# Tuning a nanobody against ThiS

A leucine sits on a strand of the bacterial thiamine biosynthesis protein ThiS, in a site that mixes small hydrophobic residues with acidic ones. That site is the target for a 126-residue nanobody. All the structures and binding effects here are predicted, and none has been measured.

Target sequence: MITVLVNDVPRPADGDGTVAELLAGLAVPRRGVAVAVNGEVVRRADWPAHRLTEGDRVEVLTAAQGG

Starting nanobody: EVQLLESGGGLVQAGDSLRLSCAASGRTSSLAVMGWFRQAPGKEREFVAAIVLAVDITYYADSVKGRFTISRDNAKNTVYLQMNSLKPEDTAIYYCAASRTLSRRRIPLAGGYDYWGQGTQVTVSS

Folding the sequences together gives this model.
Amino acid sequence: MITVLVNDVPRPADGDGTVAELLAGLAVPRRGVAVAVNGEVVRRADWPAHRLTEGDRVEVLTAAQGG
Amino acid sequence: EVQLLESGGGLVQAGDSLRLSCAASGRTSSLAVMGWFRQAPGKEREFVAAIVLAVDITYYADSVKGRFTISRDNAKNTVYLQMNSLKPEDTAIYYCAASRTLSRRRIPLAGGYDYWGQGTQVTVSS
């Protein structure tokens, strides 16, 4: 099991350790989502194949919504 | 390297609209975010708007929300700022900026951008 930072919050990267699996556990919207790992954008098509590493900084961006 | 060229500035009256363009050239394929900042005389450069190029997520400064719209043209690596309902306090030099990295907290920060244009003057008279 590895731990990554998602929007600065530590979170376990369970399952196959991919971006896709991480996002499945976060209940993010299905569209309008951008992901960066250590500052580098990971395209949606690459989410199932992008494996995470211990300590990765994952940024998940969604369209802004009122508070 | 990346070069940014702004255009579309000018002198207008309060209430008018202008559209700024920022054409990116060079090694543009890895750009993650593009945005606009402005600087009025005697003031610090301030964030106006940004767009995340992968999915067109947009961010706006509170002072321009509802009046300004950022958009892009994928075919030309060009970003636009549509400025409606202009006010004298919108008078500034407007700078285009771009970054290869994507960080939520750095989007509204000038220090979060790697490349800068030379700026285009917008003057709004009463």

Numbering runs sequentially along each chain, not by an antibody scheme. Mutations are always in the nanobody, and target residues are marked as such. Each round mutates the current lead, the best design so far.

Round 1. V55 in CDR2 rests on target V33 and A34. L102 in CDR3 lies against target A36, V41 and L61, with a backbone hydrogen bond to target G39. Do V to F at position 55 and L to Y at position 102 improve affinity? Prediction: No, far poorer affinity than the starting design. No reliable bound structure emerges, but two aromatic rings may be too bulky here.

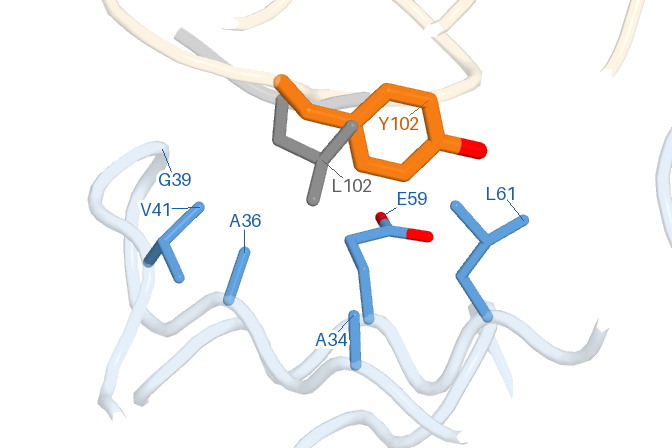
L to Y at position 102, with the old side chain gray, the new one orange and target residues, including A36, V41 and L61, blue. The close-ups each come from a single predicted structure, whose polar contacts are dashed; the description keeps to bonds found in a majority of the models.

Round 2. V55 touches target V33 and A34, while R104 in CDR3 leans on target L61 and hydrogen-bonds through its backbone to target E59. What's the verdict on V to I at position 55 with R to A at position 104? Prediction: Unfavorable, with weaker binding. The new contacts are uncertain, though alanine probably cannot replace arginine's long reach across the surface.

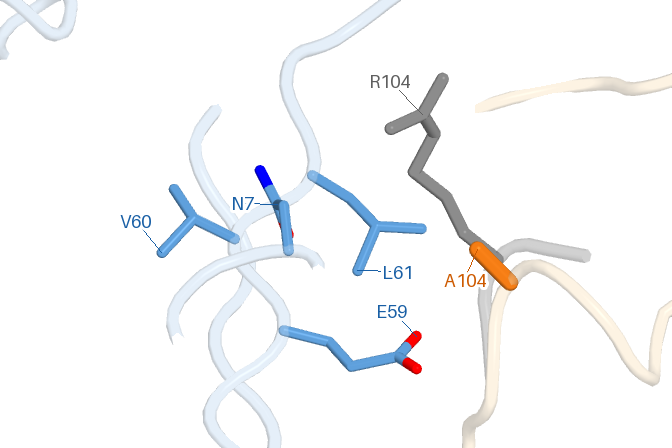
R to A at position 104, near target N7, E59 and L61.

Round 3. A54 in CDR2 grazes target V41, part of the patch under L102. With A to G at position 54 and L to K at position 102, does the nanobody bind more tightly or more loosely? Prediction: Much more loosely, unfortunately. The variant has no dependable placement. Burying a charge among hydrophobic side chains is a likely cost.

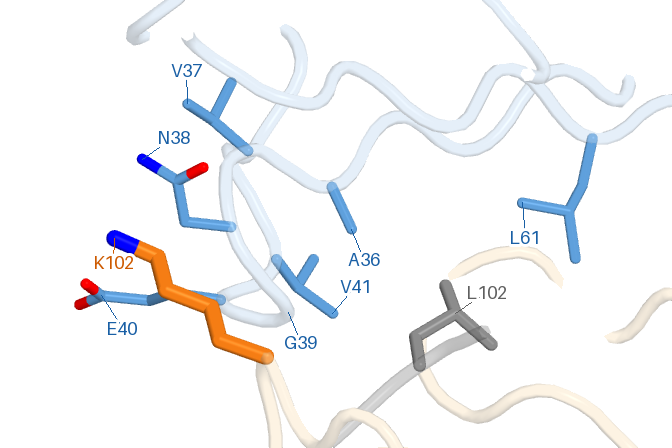
L to K at position 102, overlaid on the earlier design's pose, near target A36, V41 and L61.

Round 4. L102 covers that hydrophobic patch, and R105 in CDR3 forms a salt bridge with target D8. What should we expect from L to F at position 102 and R to F at position 105? Prediction: Binding is likely to be greatly impaired. The arrangement is unresolved. Phenylalanine cannot form a salt bridge, and its rigid ring may fit poorly in leucine's place.

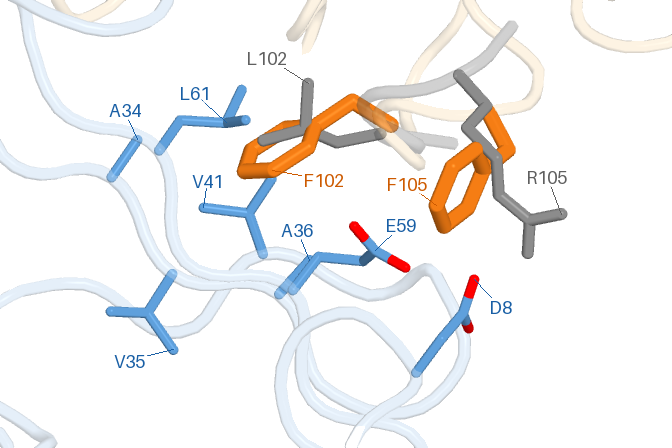
L to F at position 102 and R to F at position 105, with target D8, A36, V41 and L61.

Round 5. A32 in CDR1 brushes target V41, which L102 contacts more fully. Do A to G at position 32 and L to F at position 102 give better affinity? Prediction: No, much poorer affinity. There is no trustworthy structure to inspect, but a second loss with F102 suggests that being hydrophobic is not enough at this position.

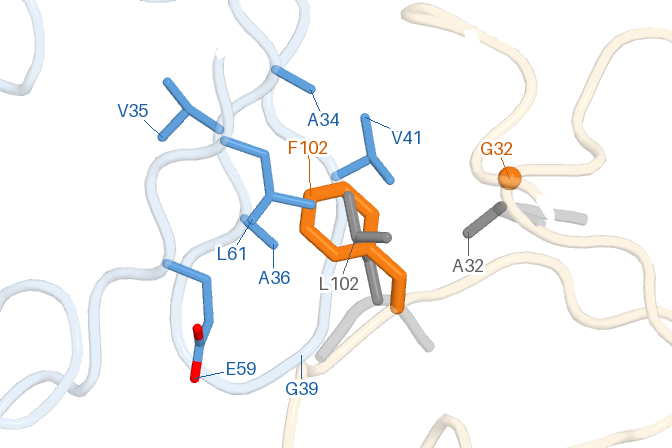
L to F at position 102 and A to G at position 32, with target A36, V41 and L61.

Round 6. I57 in CDR2 lies along target L61, T62 and A63, and R100 in CDR3 just reaches target G39. What's the verdict on I to R at position 57 with R to L at position 100? Prediction: Unfavorable, with weaker binding. The contacts cannot be read with confidence. A charged group may be a poor substitute for isoleucine's nonpolar packing.

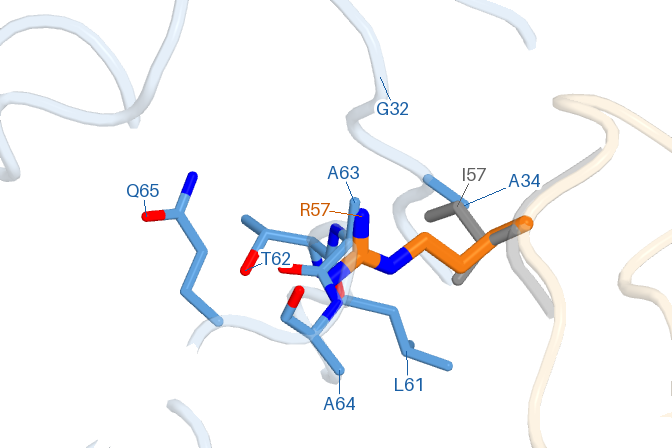
I to R at position 57, overlaid on the earlier pose, beside target L61, T62 and A63.

Round 7. A54 hardly meets target V41, and R105 pairs with target D8. Do A to I at position 54 and R to S at position 105 make binding tighter or looser? Prediction: Tighter, and both mutations enter the current lead. I54 now sits against target A34 and V41, and V55 gains contact with target G32. S105 makes no lasting contact, so the added hydrophobic packing plausibly outweighs the lost salt bridge.

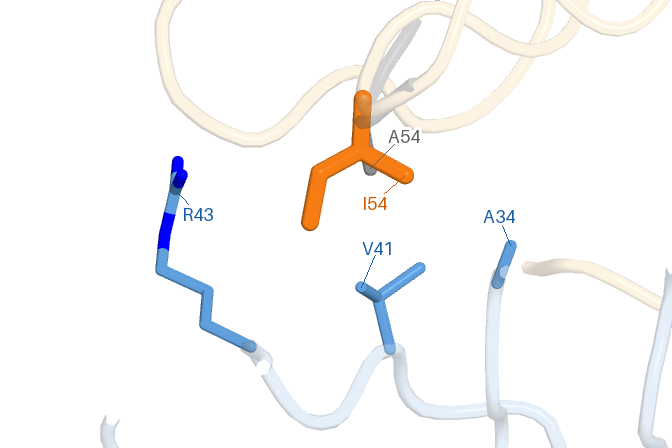
A to I at position 54, with target A34, V41 and R43.

Round 8. L102 rests on target A36, V41 and L61, while its neighbor S103 skims target E59. What is the expected result of L to E at position 102 and S to T at position 103? Prediction: Likely far weaker binding than the current lead. No clear binding mode appears. Glutamate would have to shed water to occupy a nonpolar patch, which probably costs too much.

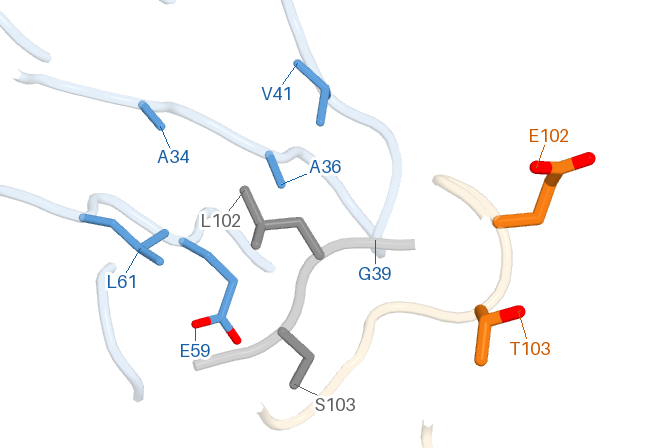
L to E at position 102 and S to T at position 103, overlaid on the earlier pose, near target V41, E59 and L61.

Round 9. Y59 in CDR2 presses against target L61, and R100 lightly touches target G39. Do Y to V at position 59 and R to E at position 100 raise affinity? Prediction: No, affinity is far poorer. The complex is uncertain. Valine may be too short to replace the ring, and glutamate may be repelled by the site's acidic residues.

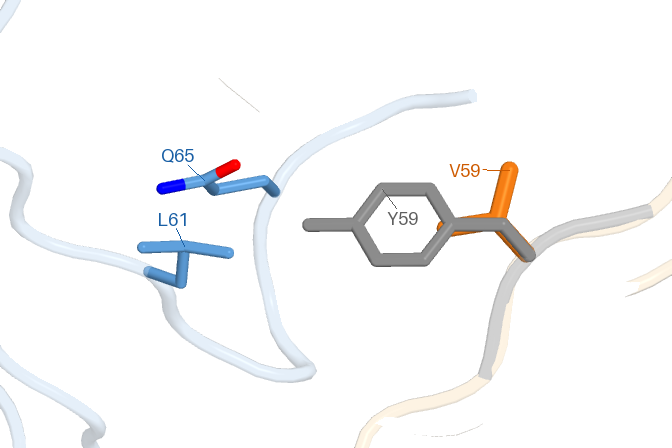
Y to V at position 59, overlaid on the earlier pose, with target L61 and Q65.

Round 10. V52 in CDR2 grazes target A34 and L61, and T101 in CDR3 sits on target G39. What's the verdict on V to I at position 52 with T to N at position 101? Prediction: Unfavorable, with weaker binding. Both new residues keep the old contacts, but Y59 leaves target L61 for target Q65 and G66. That indirect shift might contribute, though the contacts give no clear explanation.

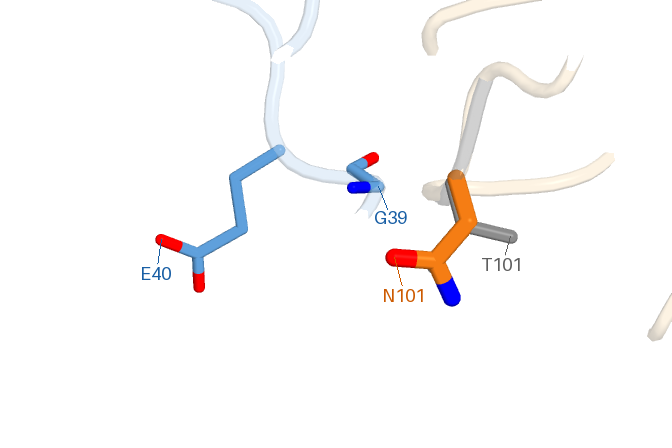
T to N at position 101, beside target G39 and E40.

Round 11. S29 in CDR1 has only a glancing contact with target R43, as V52 does with target A34 and L61. Is binding tighter or looser after S to Y at position 29 and V to T at position 52? Prediction: Far looser, unfortunately. The variant cannot be placed reliably, and such faint original contacts do not explain so large a loss.

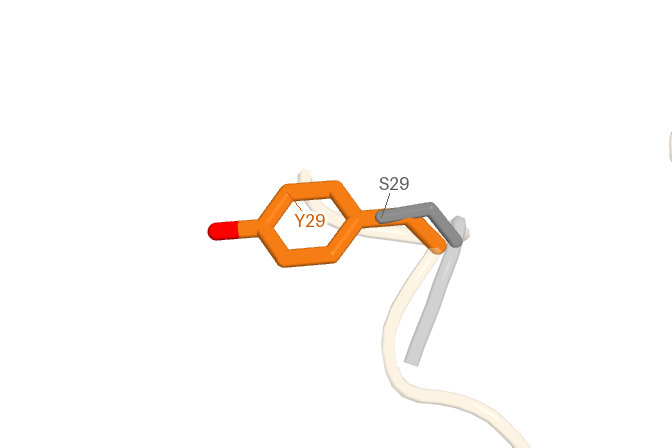
S to Y at position 29, overlaid on the earlier pose, with no target residue close enough to draw.

Round 12. T101 touches target G39. In the current lead, R104 lies against target N7, E59 and L61, hydrogen-bonding to the first two. What should we expect from T to D at position 101 and R to K at position 104? Prediction: Binding is likely to be severely impaired. The new contacts are unknown. Aspartate may be unwelcome near target E40, and lysine keeps arginine's charge but lacks its flat, hydrogen-bonding guanidinium group.

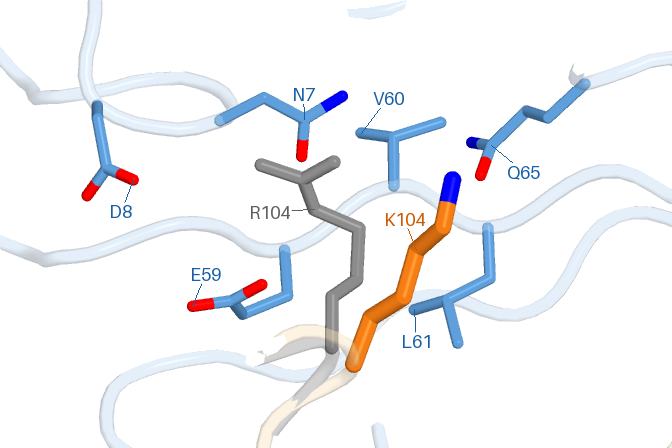
R to K at position 104, overlaid on the earlier pose, near target N7, D8, E59 and L61.

Round 13. I57 contacts target L61, T62 and A63, and R104 spans target N7, E59 and L61. Do I to F at position 57 and R to L at position 104 improve affinity? Prediction: No, much poorer affinity. No convincing complex results. Leucine's side chain cannot make hydrogen bonds, and the phenylalanine may crowd its surroundings.

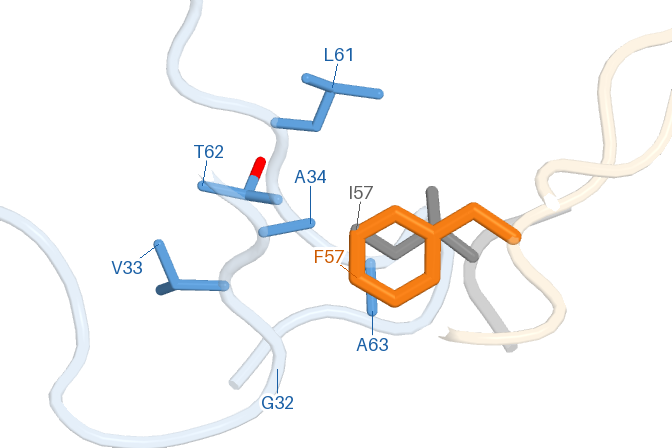
I to F at position 57, with target L61, T62 and A63.

Round 14. The nanobody's V33 in CDR1 has no stable contact with ThiS, while V55 meets target G32, V33 and A34. What's the verdict on V to I at position 33 with V to A at position 55? Prediction: Favorable, with stronger binding, and both mutations carry forward. I33 still has no stable contact, and A55 keeps only target G32. However, I57 trades target A63 for target G32 and V33, and Y59 gains target G66. A smaller residue at 55 may let CDR2 settle more snugly, although I33 could also help indirectly.

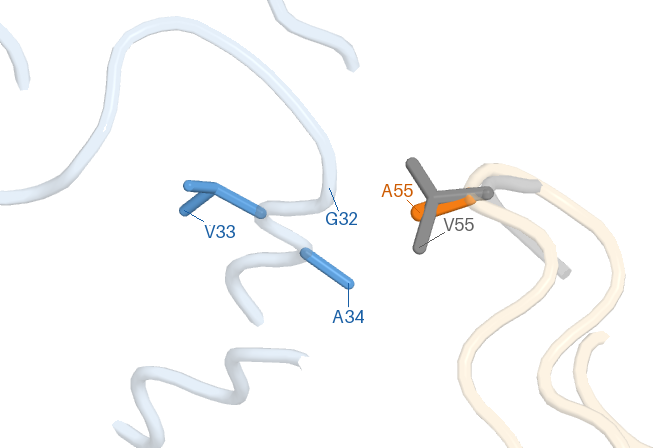
V to A at position 55, beside target G32, V33 and A34.

Round 15. A32 brushes target V41, and R104 engages target N7, E59 and L61. With A to I at position 32 and R to Y at position 104, does the nanobody hold on more tightly or more loosely? Prediction: Much more loosely. Its placement is in doubt. Tyrosine lacks arginine's charge and flexibility, a plausible cause, though added bulk at 32 may share the blame.

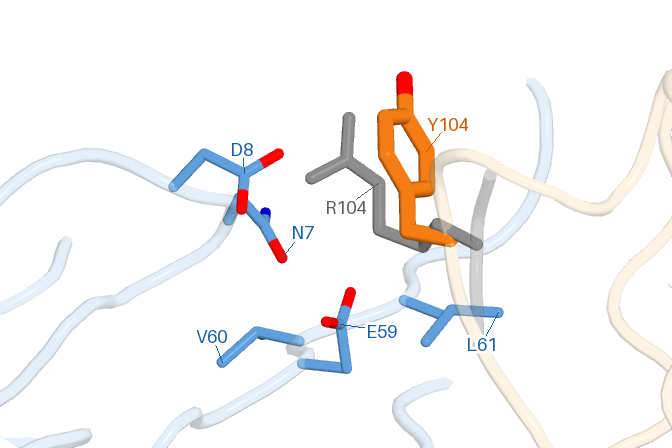
R to Y at position 104, near target N7, D8, E59 and L61.

Round 16. T58 in CDR2 skims target G66 and G67, and T101 rests on target G39. What is the expected result of T to L at position 58 and T to R at position 101? Prediction: Likely improved binding, and both join the current lead. R101 keeps the target G39 contact and adds a hydrogen bond to the backbone of target N38. L58 only grazes target G66, and the nanobody's K65 loses its hydrogen bond to the backbone of target G67. The new bond and a positive charge near acidic residues may explain the gain, but neither mutation is tested alone.

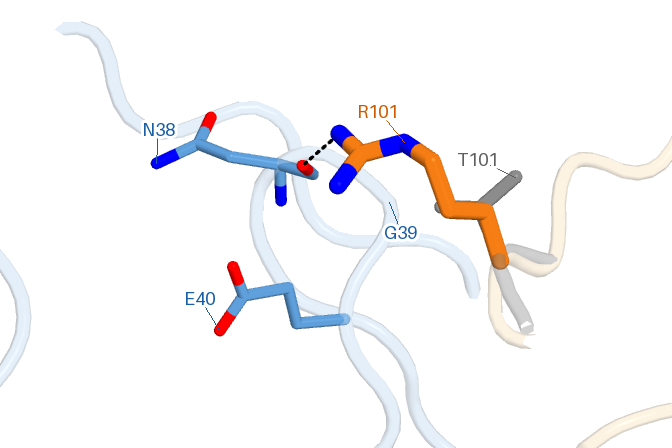
T to R at position 101, with target N38, G39 and E40.

Round 17. A55 now touches target G32 and V33. R104 has salt bridges to target D8 and E59, hydrogen-bonds to target N7 and leans on target L61. Do A to T at position 55 and R to K at position 104 give better affinity? Prediction: No, far poorer affinity. K104 retains only the backbone hydrogen bond to target E59. T55 swaps target V33 for target A34, I57 loses target V33, and Y59 loses target G66. Charge alone seems unable to sustain arginine's network, and the disturbance in CDR2 may add to the loss.

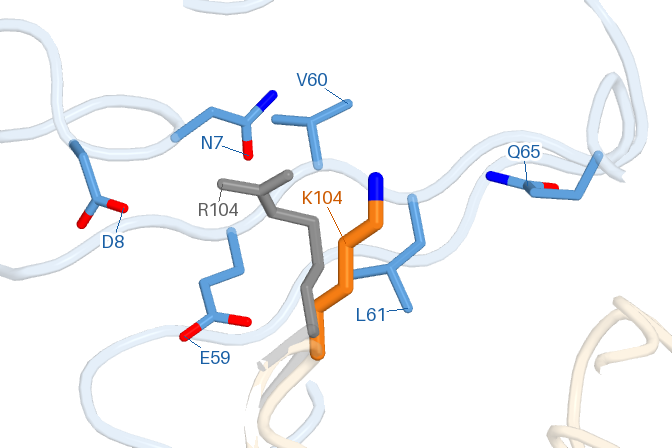
R to K at position 104, with target N7, D8, E59 and L61.

Round 18. V52 just reaches target A34 and L61, and A55 lies against target G32 and V33. What's the verdict on V to Y at position 52 with A to K at position 55? Prediction: Strongly unfavorable, with much weaker binding. The bound geometry is unsettled, but both replacements are considerably larger and may push CDR2 off the surface.

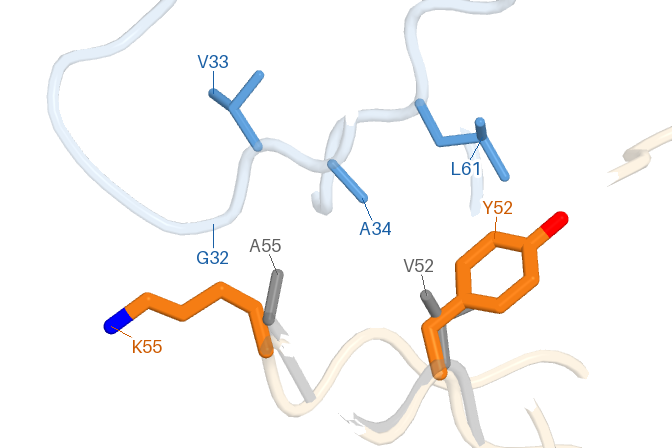
A to K at position 55 and V to Y at position 52, overlaid on the earlier pose, with target G32, V33, A34 and L61.

Round 19. A55 contacts target G32 and V33, and L102 covers target A36, V41 and L61. Do A to H at position 55 and L to I at position 102 tighten or loosen binding? Prediction: They loosen it greatly. H55 adds contact with target A34 and a hydrogen bond to the backbone of target V33. I102 keeps target L61 and the backbone bond to target G39 but loses target A36 and V41, while Y59 loses target G66. Isoleucine branches closer to the backbone than leucine and probably cannot fill the same space.

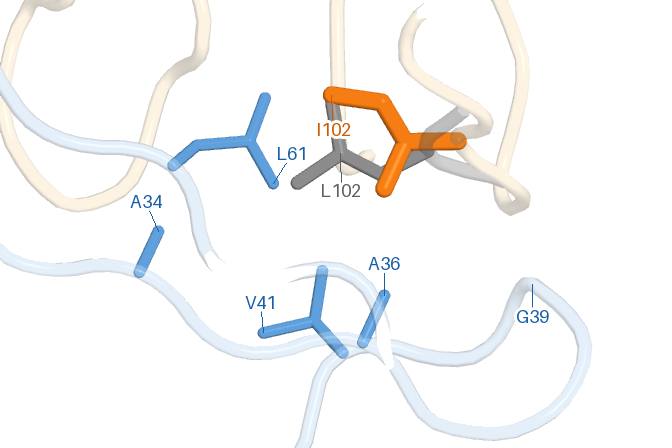
L to I at position 102, near target A36, G39, V41 and L61.

The best design overall comes from round 16. It carries I33, I54, A55, L58, R101 and S105, and is predicted to bind far better than the starting nanobody, with moderate confidence in its modelled interface.

Final sequence: EVQLLESGGGLVQAGDSLRLSCAASGRTSSLAIMGWFRQAPGKEREFVAAIVLIADILYYADSVKGRFTISRDNAKNTVYLQMNSLKPEDTAIYYCAASRRLSRSRIPLAGGYDYWGQGTQVTVSS

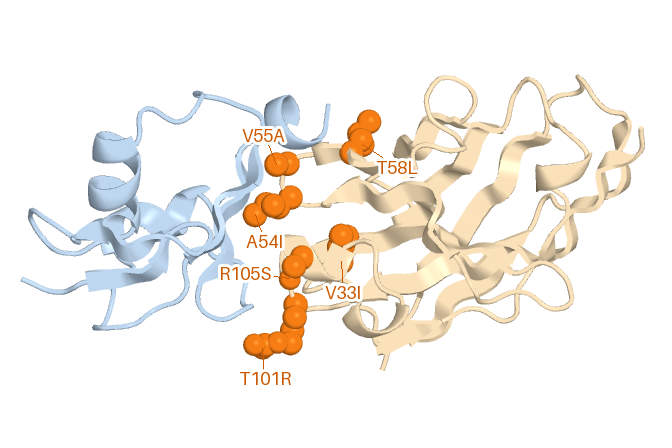
The final complex, with ThiS pale blue, the nanobody pale orange and the side chains that differ from the start as orange spheres.

So what does ThiS want from a binder? Every round pairs mutations, so preferences at single positions are inferences. In CDR3, the predictions favor leucine at 102, covering target A36, V41 and L61 while its backbone bonds to target G39. They also favor arginine at 104, which combines packing against target L61 with polar links to target N7, D8 and E59. Arginine at 101 appears useful for reaching the backbone of target N38, whereas the salt bridge from 105 can be given up.

In CDR2, the predictions favor nonpolar side chains of the appropriate size: isoleucine at 54 against target A34, V41 and R43, a small alanine at 55, and isoleucine at 57 bridging target G32 and V33 to the stretch from target L61 to A63. Valine at 52 and tyrosine at 59 look worth keeping. The predictions argue against acidic residues at 100 to 102 and extra bulk at 52 or 55. Above all, they argue against replacing L102 or R104, even with relatives as close as isoleucine and lysine.